# Design review: an antibody Fv against a cystatin domain-containing protein from Pyroglyphidae

Target sequence: MSKPKQQDDHSKVGPICGGIAPESAEIDPNVREMVKKFQPKVEQKFGRKFQRFEPIKIRTQLVAGTNYFVKCHIGGDDYVHLRIYEPLPCMSKQPELIAIHPEMKKLNDPLDYFE

Starting Fv: VH: EVQLQQSGADLVKPGASVKLSCTASGFTITNFLIHWVKQRPEQGLEWIGRILPKANYIKYDPKFQGKATITTDTSSNTAYLQLSSLTSEDTAVYYCASLGKNTAYGMGYWGQGTSVTVSS VL: DIQMTQSPASLSASVGETVTITCRASGNIYHRLAWYQQKQGKSPQLLVYSASSLADGVPSRFSGSGSGTQYSLKINSLQPEDFGSYYCQHLDTDLSTFGGGTKLEIK

Co-folded model of the target and the binder:
């Protein structure tokens, strides 16, 4: 049996080149659109349709690309936390939803690192 | 204690090359962006480029493409800046710098600088 | 590529005054900005990261603010040790750019 696929060096980049920035409510429209594209996957994870799916806060982290930690309002007093990796444009790769926090969140829950 | 220790001053002739070093202590450079910065006499700071050693991912400001070469040796915890085809415009102090583990979008650690003088 | 325009290029002020230095980016940089102080003959030192977060050991009379394309460093109650040069820097995953600098002279 031949060896499976080779990995690029970038796919094996480990942890963090710097710290995670403070929370901001100012979200790049392109980043907002990127996050909204993951709504179906997040709904599938929680087994429900959301009234809305609106990114309201974000933390970013420099890597080979950008890690985003995002708080999305989904209706009422319910929020979800997401981790999304956006590779550098020159890598010709699409953004990847890395993790969905398993707990439903509230407005004031801190947007901290999670696996 | 975190330190970036740079190599000593150089006096070089036009057309030559020079290789500057920046050795880290108190942290392992593998997982941190290492930046290089130029400052000509009585002028401002110019970003040259940076490297992420773990991925060997290097970016340069277009003005330094072909002039500067950034490399690392992770076994000695050292970053290098090589400058080629030196002219009087390359006379400057050169700094290495790094983002800190707990700082985002800010370089918390700076070397002491290396003075390069290109005498015509 | 983002261009950074820093103003003023030089500034004279008296001890006890409040001064403000500004940086304008050619596009939105989403708080990806730092401020540095450089005293003559020394390396730059980080004052503010992520536009508004004060680095460890920096006196509280320094503050950073702004959003979008406009960012400011404010120094309240200027002290004699605050003279020197100040730089903003935009940092991104791709490229980085410094502002042109501000030389602050104390009268």
């Amino acid at each position: 049996m031949s060896k499976p696929k080779q990995q690029d060096d970038h796919s094996k980049v480990g942890p963090i080149c710097g710290g995670i920035a403070p929370e901001s409510a100012e979200i790049d429209p392109n980043v907002r659109e990127m996050v909204k594209k993951f709504q179906p996957k997040v709904e599938q994870k929680f087994g429900r349709k959301f009234q809305r799916f609106e990114p309201i806060k974000i933390r970013t982290q420099l890597v080979a690309g950008t890690n985003y930690f995002v708080k999305c309002h989904i209706g009422g007093d319910d929020y979800v936390h997401l981790r999304i990796y956006e590779p550098l444009p020159c890598m010709s790769k699409q953004p990847e939803l890395i993790a969905i926090h398993p707990e439903m969140k509230k407005l004031n829950d801190p947007l901290d690192y999670f696996e | 204690e975190v330190q970036l220790q740079q190599s000593g001053a150089d006096l070089v002739k036009p057309g030559a090359s020079v290789k500057l070093s920046c050795t880290a202590s108190g942290f392992t450079i593998t997982n941190f962006l290492i930046h290089w910065v130029k400052q000509r006499p009585e002028q401002g700071l110019e970003w040259i480029g940076r490297i992420l050693p773990k991925a060997n991912y290097i970016k340069y400001d277009p003005k330094f493409q072909g002039k500067a070469t950034i490399t690392t040796d992770t076994s000695s915890n050292t970053a290098y800046l090589q400058l080629s085809s030196l002219t009087s415009e390359d006379t400057a102090v050169y700094y290495c710098a790094s983002l800190g583990k707990n700082t985002a979008y800010g370089m918390g650690y700076w070397g002491q600088g290396t003075s390069v003088t290109v005498s015509s | 590529d983002i261009q950074m325009t820093q103003s003023p290029a030089s500034l004279s002020a008296s001890v006890g005054e409040t001064v403000t230095i500004t940086c304008r980016a050619s596009g939105n940089i989403y708080h990806r900005l730092a401020w540095y102080q450089q005293k003559q003959g020394k390396s730059p030192q980080l004052l503010v990261y992520s536009a508004s977060s004060l680095a460890d050991g920096v006196p509280s009379r320094f503050s950073g603010s702004g959003s979008g394309t406009q960012y400011s460093l404010k120094i309240n109650s200027l002290q004699p040790e605050d003279f020197g040069s100040y730089y903003c820097q935009h940092l991104d995953t791709d490229l980085s750019t410094f502002g042109g600098g501000t030389k602050l002279e104390i009268k």

The site on this mite protein included the loop around Cys17 to Pro22, the acidic Glu26 and Asp28, the stretch from Thr60 to Gly65, and a patch around Leu88. Initially, the VH CDR-H3 loop lay against Gly19, Ala21, Thr60 and Leu62, while the VL CDR-L1 loop met the acidic pair.

All structures and binding outcomes here came from computation, and none from experiment. Numbering is sequential along each chain. Antibody residues are marked VH or VL, and unmarked residues belong to the target.

## 1. VL position 93

Changing VL threonine 93 to serine was predicted to leave binding about the same. In CDR-L3, the threonine had touched Leu62 and Gly65. Serine, a methyl group smaller, kept only Gly65, but VL Leu91 picked up Leu62, perhaps compensating. The starting design remained the baseline.

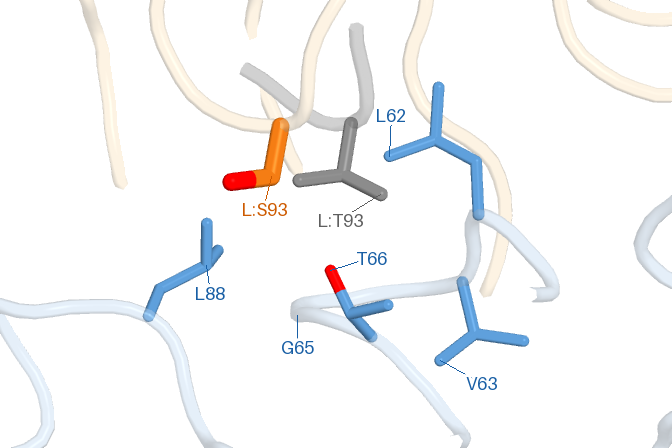
VL threonine 93 to serine near Leu62 and Gly65, with the old side chain gray, the new one orange and target residues blue. Only one of the repeated predictions is pictured each time, with dashes for its possible hydrogen bonds; only those that persist from model to model count as bonds in the text.

## 2. VL position 30

VL tyrosine 30 to aspartate was predicted to weaken binding sharply. The CDR-L1 tyrosine had rested against Glu26 and Asp28, and without it the candidate could not be placed reliably on the target. Aspartate removed a broad ring and brought negative charge toward two acidic residues, making repulsion a likely contributor. The baseline stood.

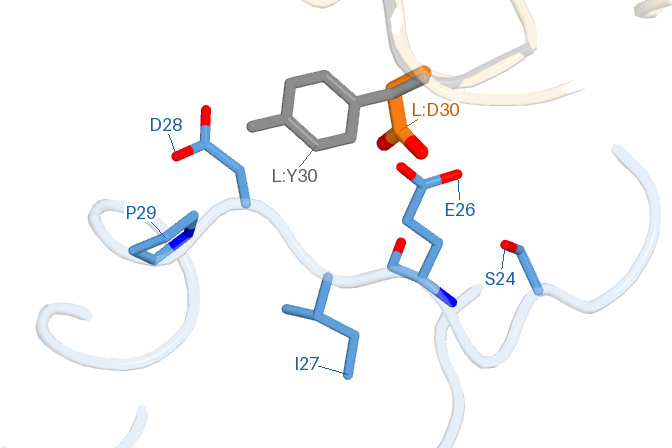
VL tyrosine 30 to aspartate, laid onto the earlier pose beside Glu26 and Asp28.

## 3. VH positions 52 and 105

Together, VH leucine 52 to isoleucine and VH tyrosine 105 to threonine were expected to hurt badly, and were dropped. No dependable binding arrangement emerged. VH Leu52 in CDR-H2 had made no consistent contact, whereas VH Tyr105 in CDR-H3 had packed against Ala21 and Leu62 and hydrogen-bonded to Thr60. Threonine was probably too short to do both jobs, although neither substitution was tested alone.

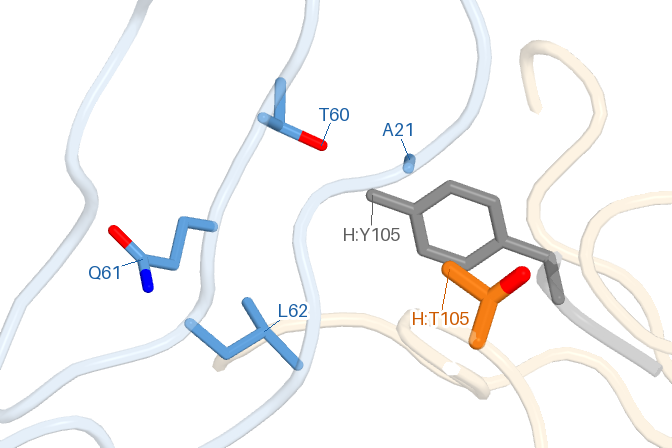
VH tyrosine 105 to threonine, with Ala21, Thr60 and Leu62.

## 4. VH positions 33 and 99

VH leucine 33 to valine with VH leucine 99 to methionine was predicted to strengthen binding. Both leucines had only grazed Cys17. Now the CDR-H1 valine packed against it, and the flexible CDR-H3 methionine reached Cys17, Gly18 and Leu62. VH Asn31 also gained a backbone hydrogen bond with Ile16, and VH Lys54 met Pro15. The reshaped hydrophobic pair may have let the target loop settle closer, but the credit could not be divided. This candidate became the baseline.

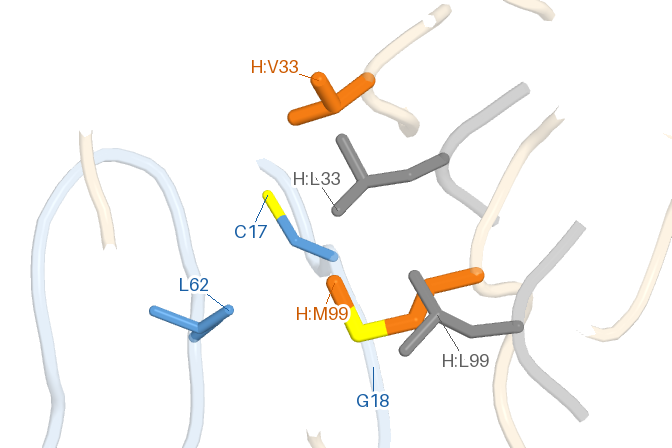
VH leucine 99 to methionine and leucine 33 to valine, with Cys17, Gly18 and Leu62.

## 5. VH positions 104 and 105

A large loss of binding was predicted for VH alanine 104 to aspartate plus VH tyrosine 105 to phenylalanine. The alanine had sat against Gly19 and Ala21, where a larger, charged group might fit poorly. Phenylalanine kept a ring but lacked the hydroxyl for a hydrogen bond to Thr60. Either could explain why the model found no convincing pose, and neither was kept.

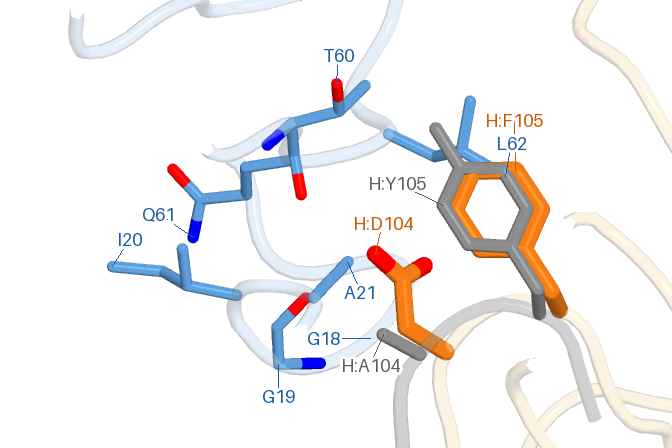
VH alanine 104 to aspartate and tyrosine 105 to phenylalanine, with Gly19, Ala21, Thr60 and Leu62.

## 6. VH positions 55 and 99

VH alanine 55 to valine and VH methionine 99 to leucine were expected to make little difference. The CDR-H2 valine reached Met91, where alanine had made no lasting contact, and the leucine held Cys17 and Leu62 but lost Gly18. VH Phe32 gained Cys17, while VH Asn31, Val33 and Lys54 lost their contacts. Gains and losses may have balanced, and methionine did not appear indispensable. The baseline was unchanged.

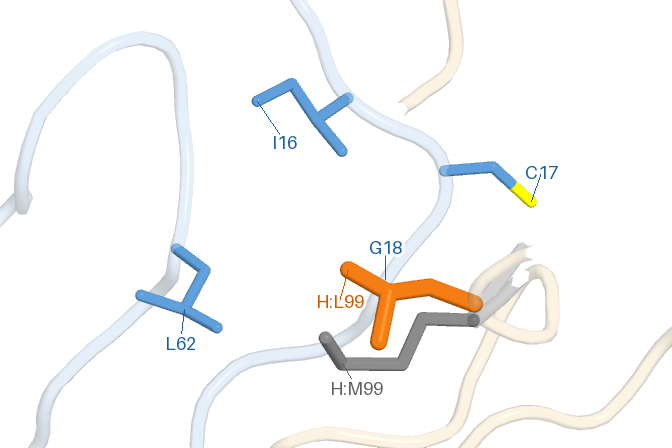
VH methionine 99 to leucine, with Cys17, Gly18 and Leu62.

## 7. VH position 57 and VL position 94

Predicted binding held roughly level with VH tyrosine 57 to valine and VL aspartate 94 to tyrosine. In CDR-H2, valine kept Leu88 but gave up Cys90. The new CDR-L3 tyrosine packed against Pro89, where aspartate had merely brushed Leu88, and VH Met99 lost Gly18. The added ring may have offset the one removed. Neither substitution was carried forward.

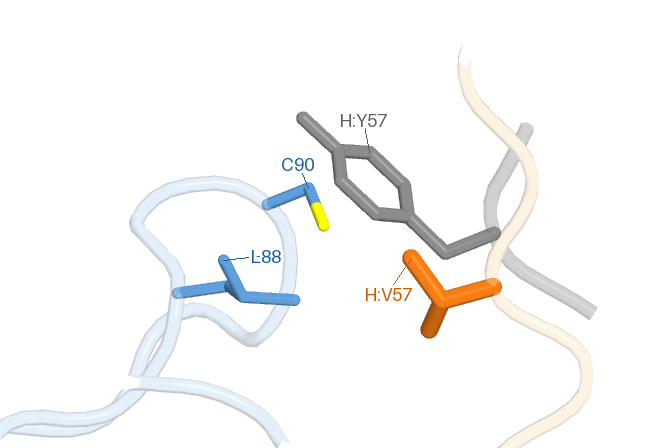
VH tyrosine 57 to valine, with Leu88 and Cys90.

## 8. VH position 52 and VL position 53

VH leucine 52 to glycine, paired with VL serine 53 to glycine, was predicted to weaken binding greatly. The leucine had packed against Ala64 in this baseline, while the CDR-L2 serine had scarcely reached Pro22. The candidate's placement was uncertain. Lost packing or looser loops could have been responsible, and the baseline stayed.

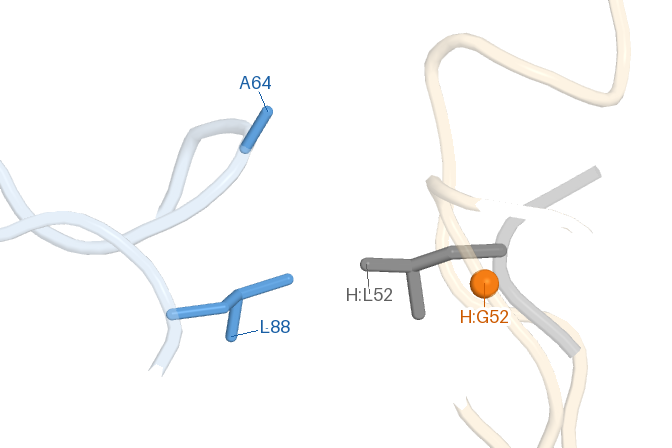
VH leucine 52 to glycine, with Ala64 and Leu88.

## 9. VH position 105 and VL position 93

VH tyrosine 105 to tryptophan and VL threonine 93 to serine were expected to help, and both entered the baseline. Tryptophan, whose larger ring system still offers a hydrogen-bond donor, kept the Thr60 bond and the Leu62 contact, and traded packing on Ala21 for Thr60. The serine touched Gly65 rather than Leu62. VH Ala104 gained Ile20, though VH Asn31 lost its Ile16 bond and VH Met99 lost Cys17. Since the serine alone had been neutral on the starting design, tryptophan was the likelier source of the gain.

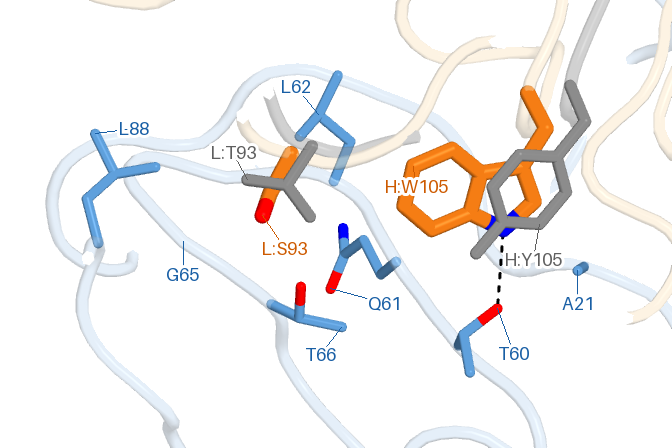
VH tyrosine 105 to tryptophan and VL threonine 93 to serine, with Thr60, Leu62 and Gly65.

## 10. VH position 57

VH tyrosine 57 to glutamate was expected to hurt severely. Tyrosine had covered Leu88, Cys90 and Met91, and glutamate retained only Leu88. Valine had also been limited to Leu88 in candidate 7 without a similar penalty, albeit with a second substitution. That suggested the cost lay partly in placing charge against a hydrophobic patch. The tyrosine was retained.

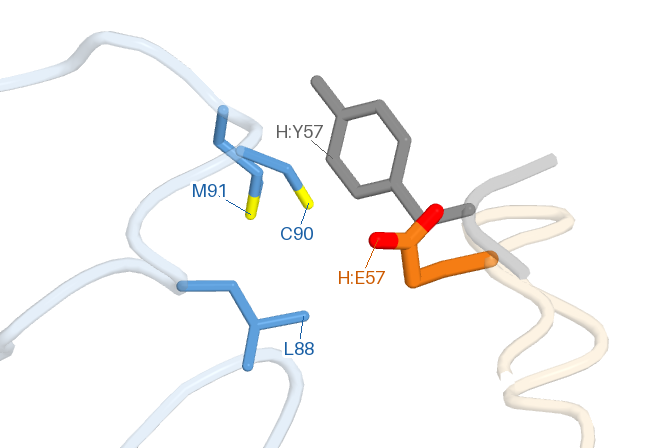
VH tyrosine 57 to glutamate, with Leu88, Cys90 and Met91.

## 11. VH position 52

On its own, VH leucine 52 to tyrosine was predicted to strengthen binding. Leucine had reached only Ala64, but tyrosine spanned Cys17, Ala64 and Leu88, and VH Lys101 gained Ile16. The ring apparently filled a space between three separate segments of the target. This became the new baseline.

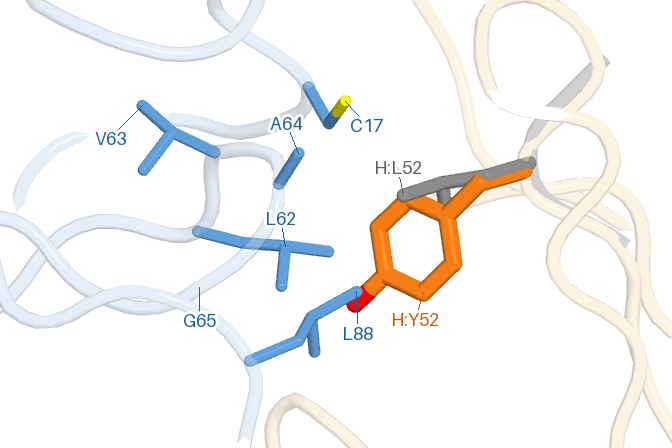
VH leucine 52 to tyrosine, with the old binder laid onto the new pose near Cys17, Ala64 and Leu88.

## 12. VH positions 28 and 104

VH threonine 28 to leucine with VH alanine 104 to leucine brought a steep predicted decline, and was set aside. The CDR-H1 threonine had lightly touched Gln6, while the alanine had nestled against Gly19, Ile20 and Ala21. No reliable pose remained. Crowding at VH 104 would fit both this result and candidate 5, though each included another substitution.

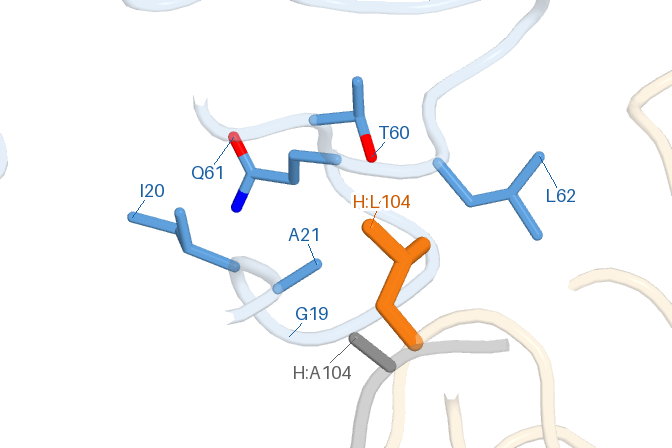
VH alanine 104 to leucine, laid onto the earlier pose beside Gly19, Ile20 and Ala21.

## 13. VH positions 32 and 55

VH phenylalanine 32 to tyrosine and VH alanine 55 to valine were expected neither to help nor to hurt appreciably. Both sites were peripheral: the CDR-H1 ring went from skimming Cys17 to skimming Ile16 as well, and valine just reached Leu88. VL Gly68 gained a backbone hydrogen bond to Glu26, while VH Lys101 lost Ile16 and VH Ala104 lost Gly19. The baseline held.

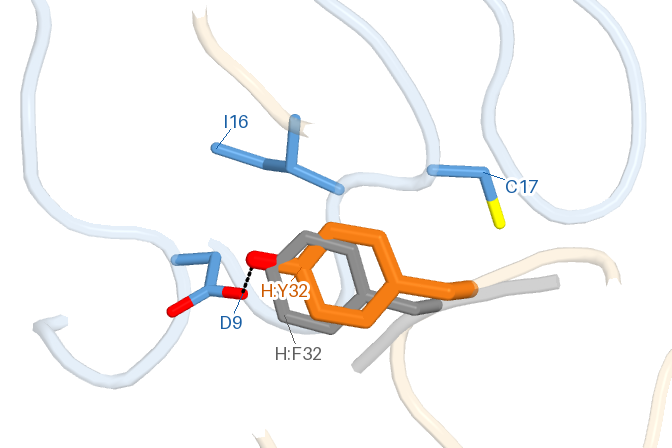
VH phenylalanine 32 to tyrosine, with Ile16 and Cys17.

## 14. VH positions 52 and 105

VH tyrosine 52 to leucine and VH tryptophan 105 to tyrosine, both reversions, were predicted to weaken binding substantially. Leucine lost Cys17 and Leu88, keeping Ala64. Tyrosine kept Leu62 and the Thr60 hydrogen bond but shifted its other packing from Thr60 to Ala21. VH Lys101 exchanged Ile16 for a backbone bond with Gly19, and VL Ser50 gained Pro22, while VH Met99 lost Gly18 and VL His31 lost Glu26. The result supported the two larger side chains as a pair, and both stayed.

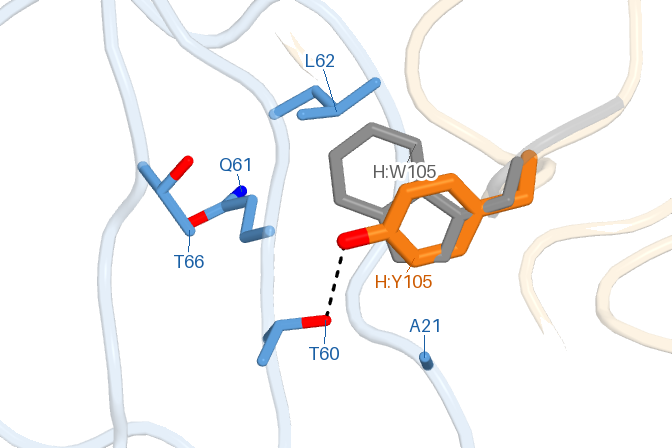
VH tryptophan 105 to tyrosine, with Ala21, Thr60 and Leu62.

## The best design and what the target favored

Candidate 11 was best overall, with a confidently modelled interface and far stronger predicted binding than the start. It carried VH Val33, Tyr52, Met99 and Trp105, plus VL Ser93.

Final Fv: VH: EVQLQQSGADLVKPGASVKLSCTASGFTITNFVIHWVKQRPEQGLEWIGRIYPKANYIKYDPKFQGKATITTDTSSNTAYLQLSSLTSEDTAVYYCASMGKNTAWGMGYWGQGTSVTVSS VL: DIQMTQSPASLSASVGETVTITCRASGNIYHRLAWYQQKQGKSPQLLVYSASSLADGVPSRFSGSGSGTQYSLKINSLQPEDFGSYYCQHLDSDLSTFGGGTKLEIK

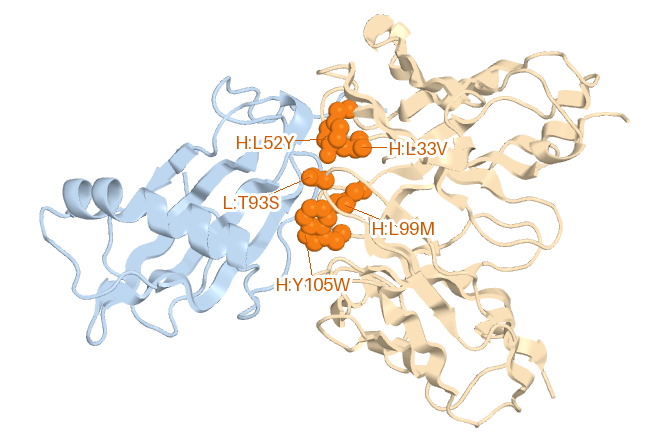
The final complex, with the target pale blue, the binder pale orange and side chains that differ from the start as orange spheres.

The predictions favored large aromatic residues at two central positions: tyrosine at VH 52, bridging Cys17, Ala64 and Leu88, and tryptophan at VH 105, packing against Leu62 and hydrogen-bonding to Thr60. Hydrophobic residues at VH 33 and 99 suited the surface around Cys17, Gly18 and Leu62. A small alanine at VH 104 fitted against Gly19 to Ala21, beside the backbone hydrogen bond from VH Thr103 to Gly19. Tyrosines at VH 57 and VL 30 covered the Leu88 patch and the acidic pair, respectively. VH 32, VH 55 and VL 93 tolerated conservative changes.

The predictions argued most directly against acidic residues at VL 30 and VH 57. On evidence from paired substitutions, they also disfavored enlarging VH 104, stripping the side chain from VH 52, and removing the ring or hydrogen-bond donor at VH 105.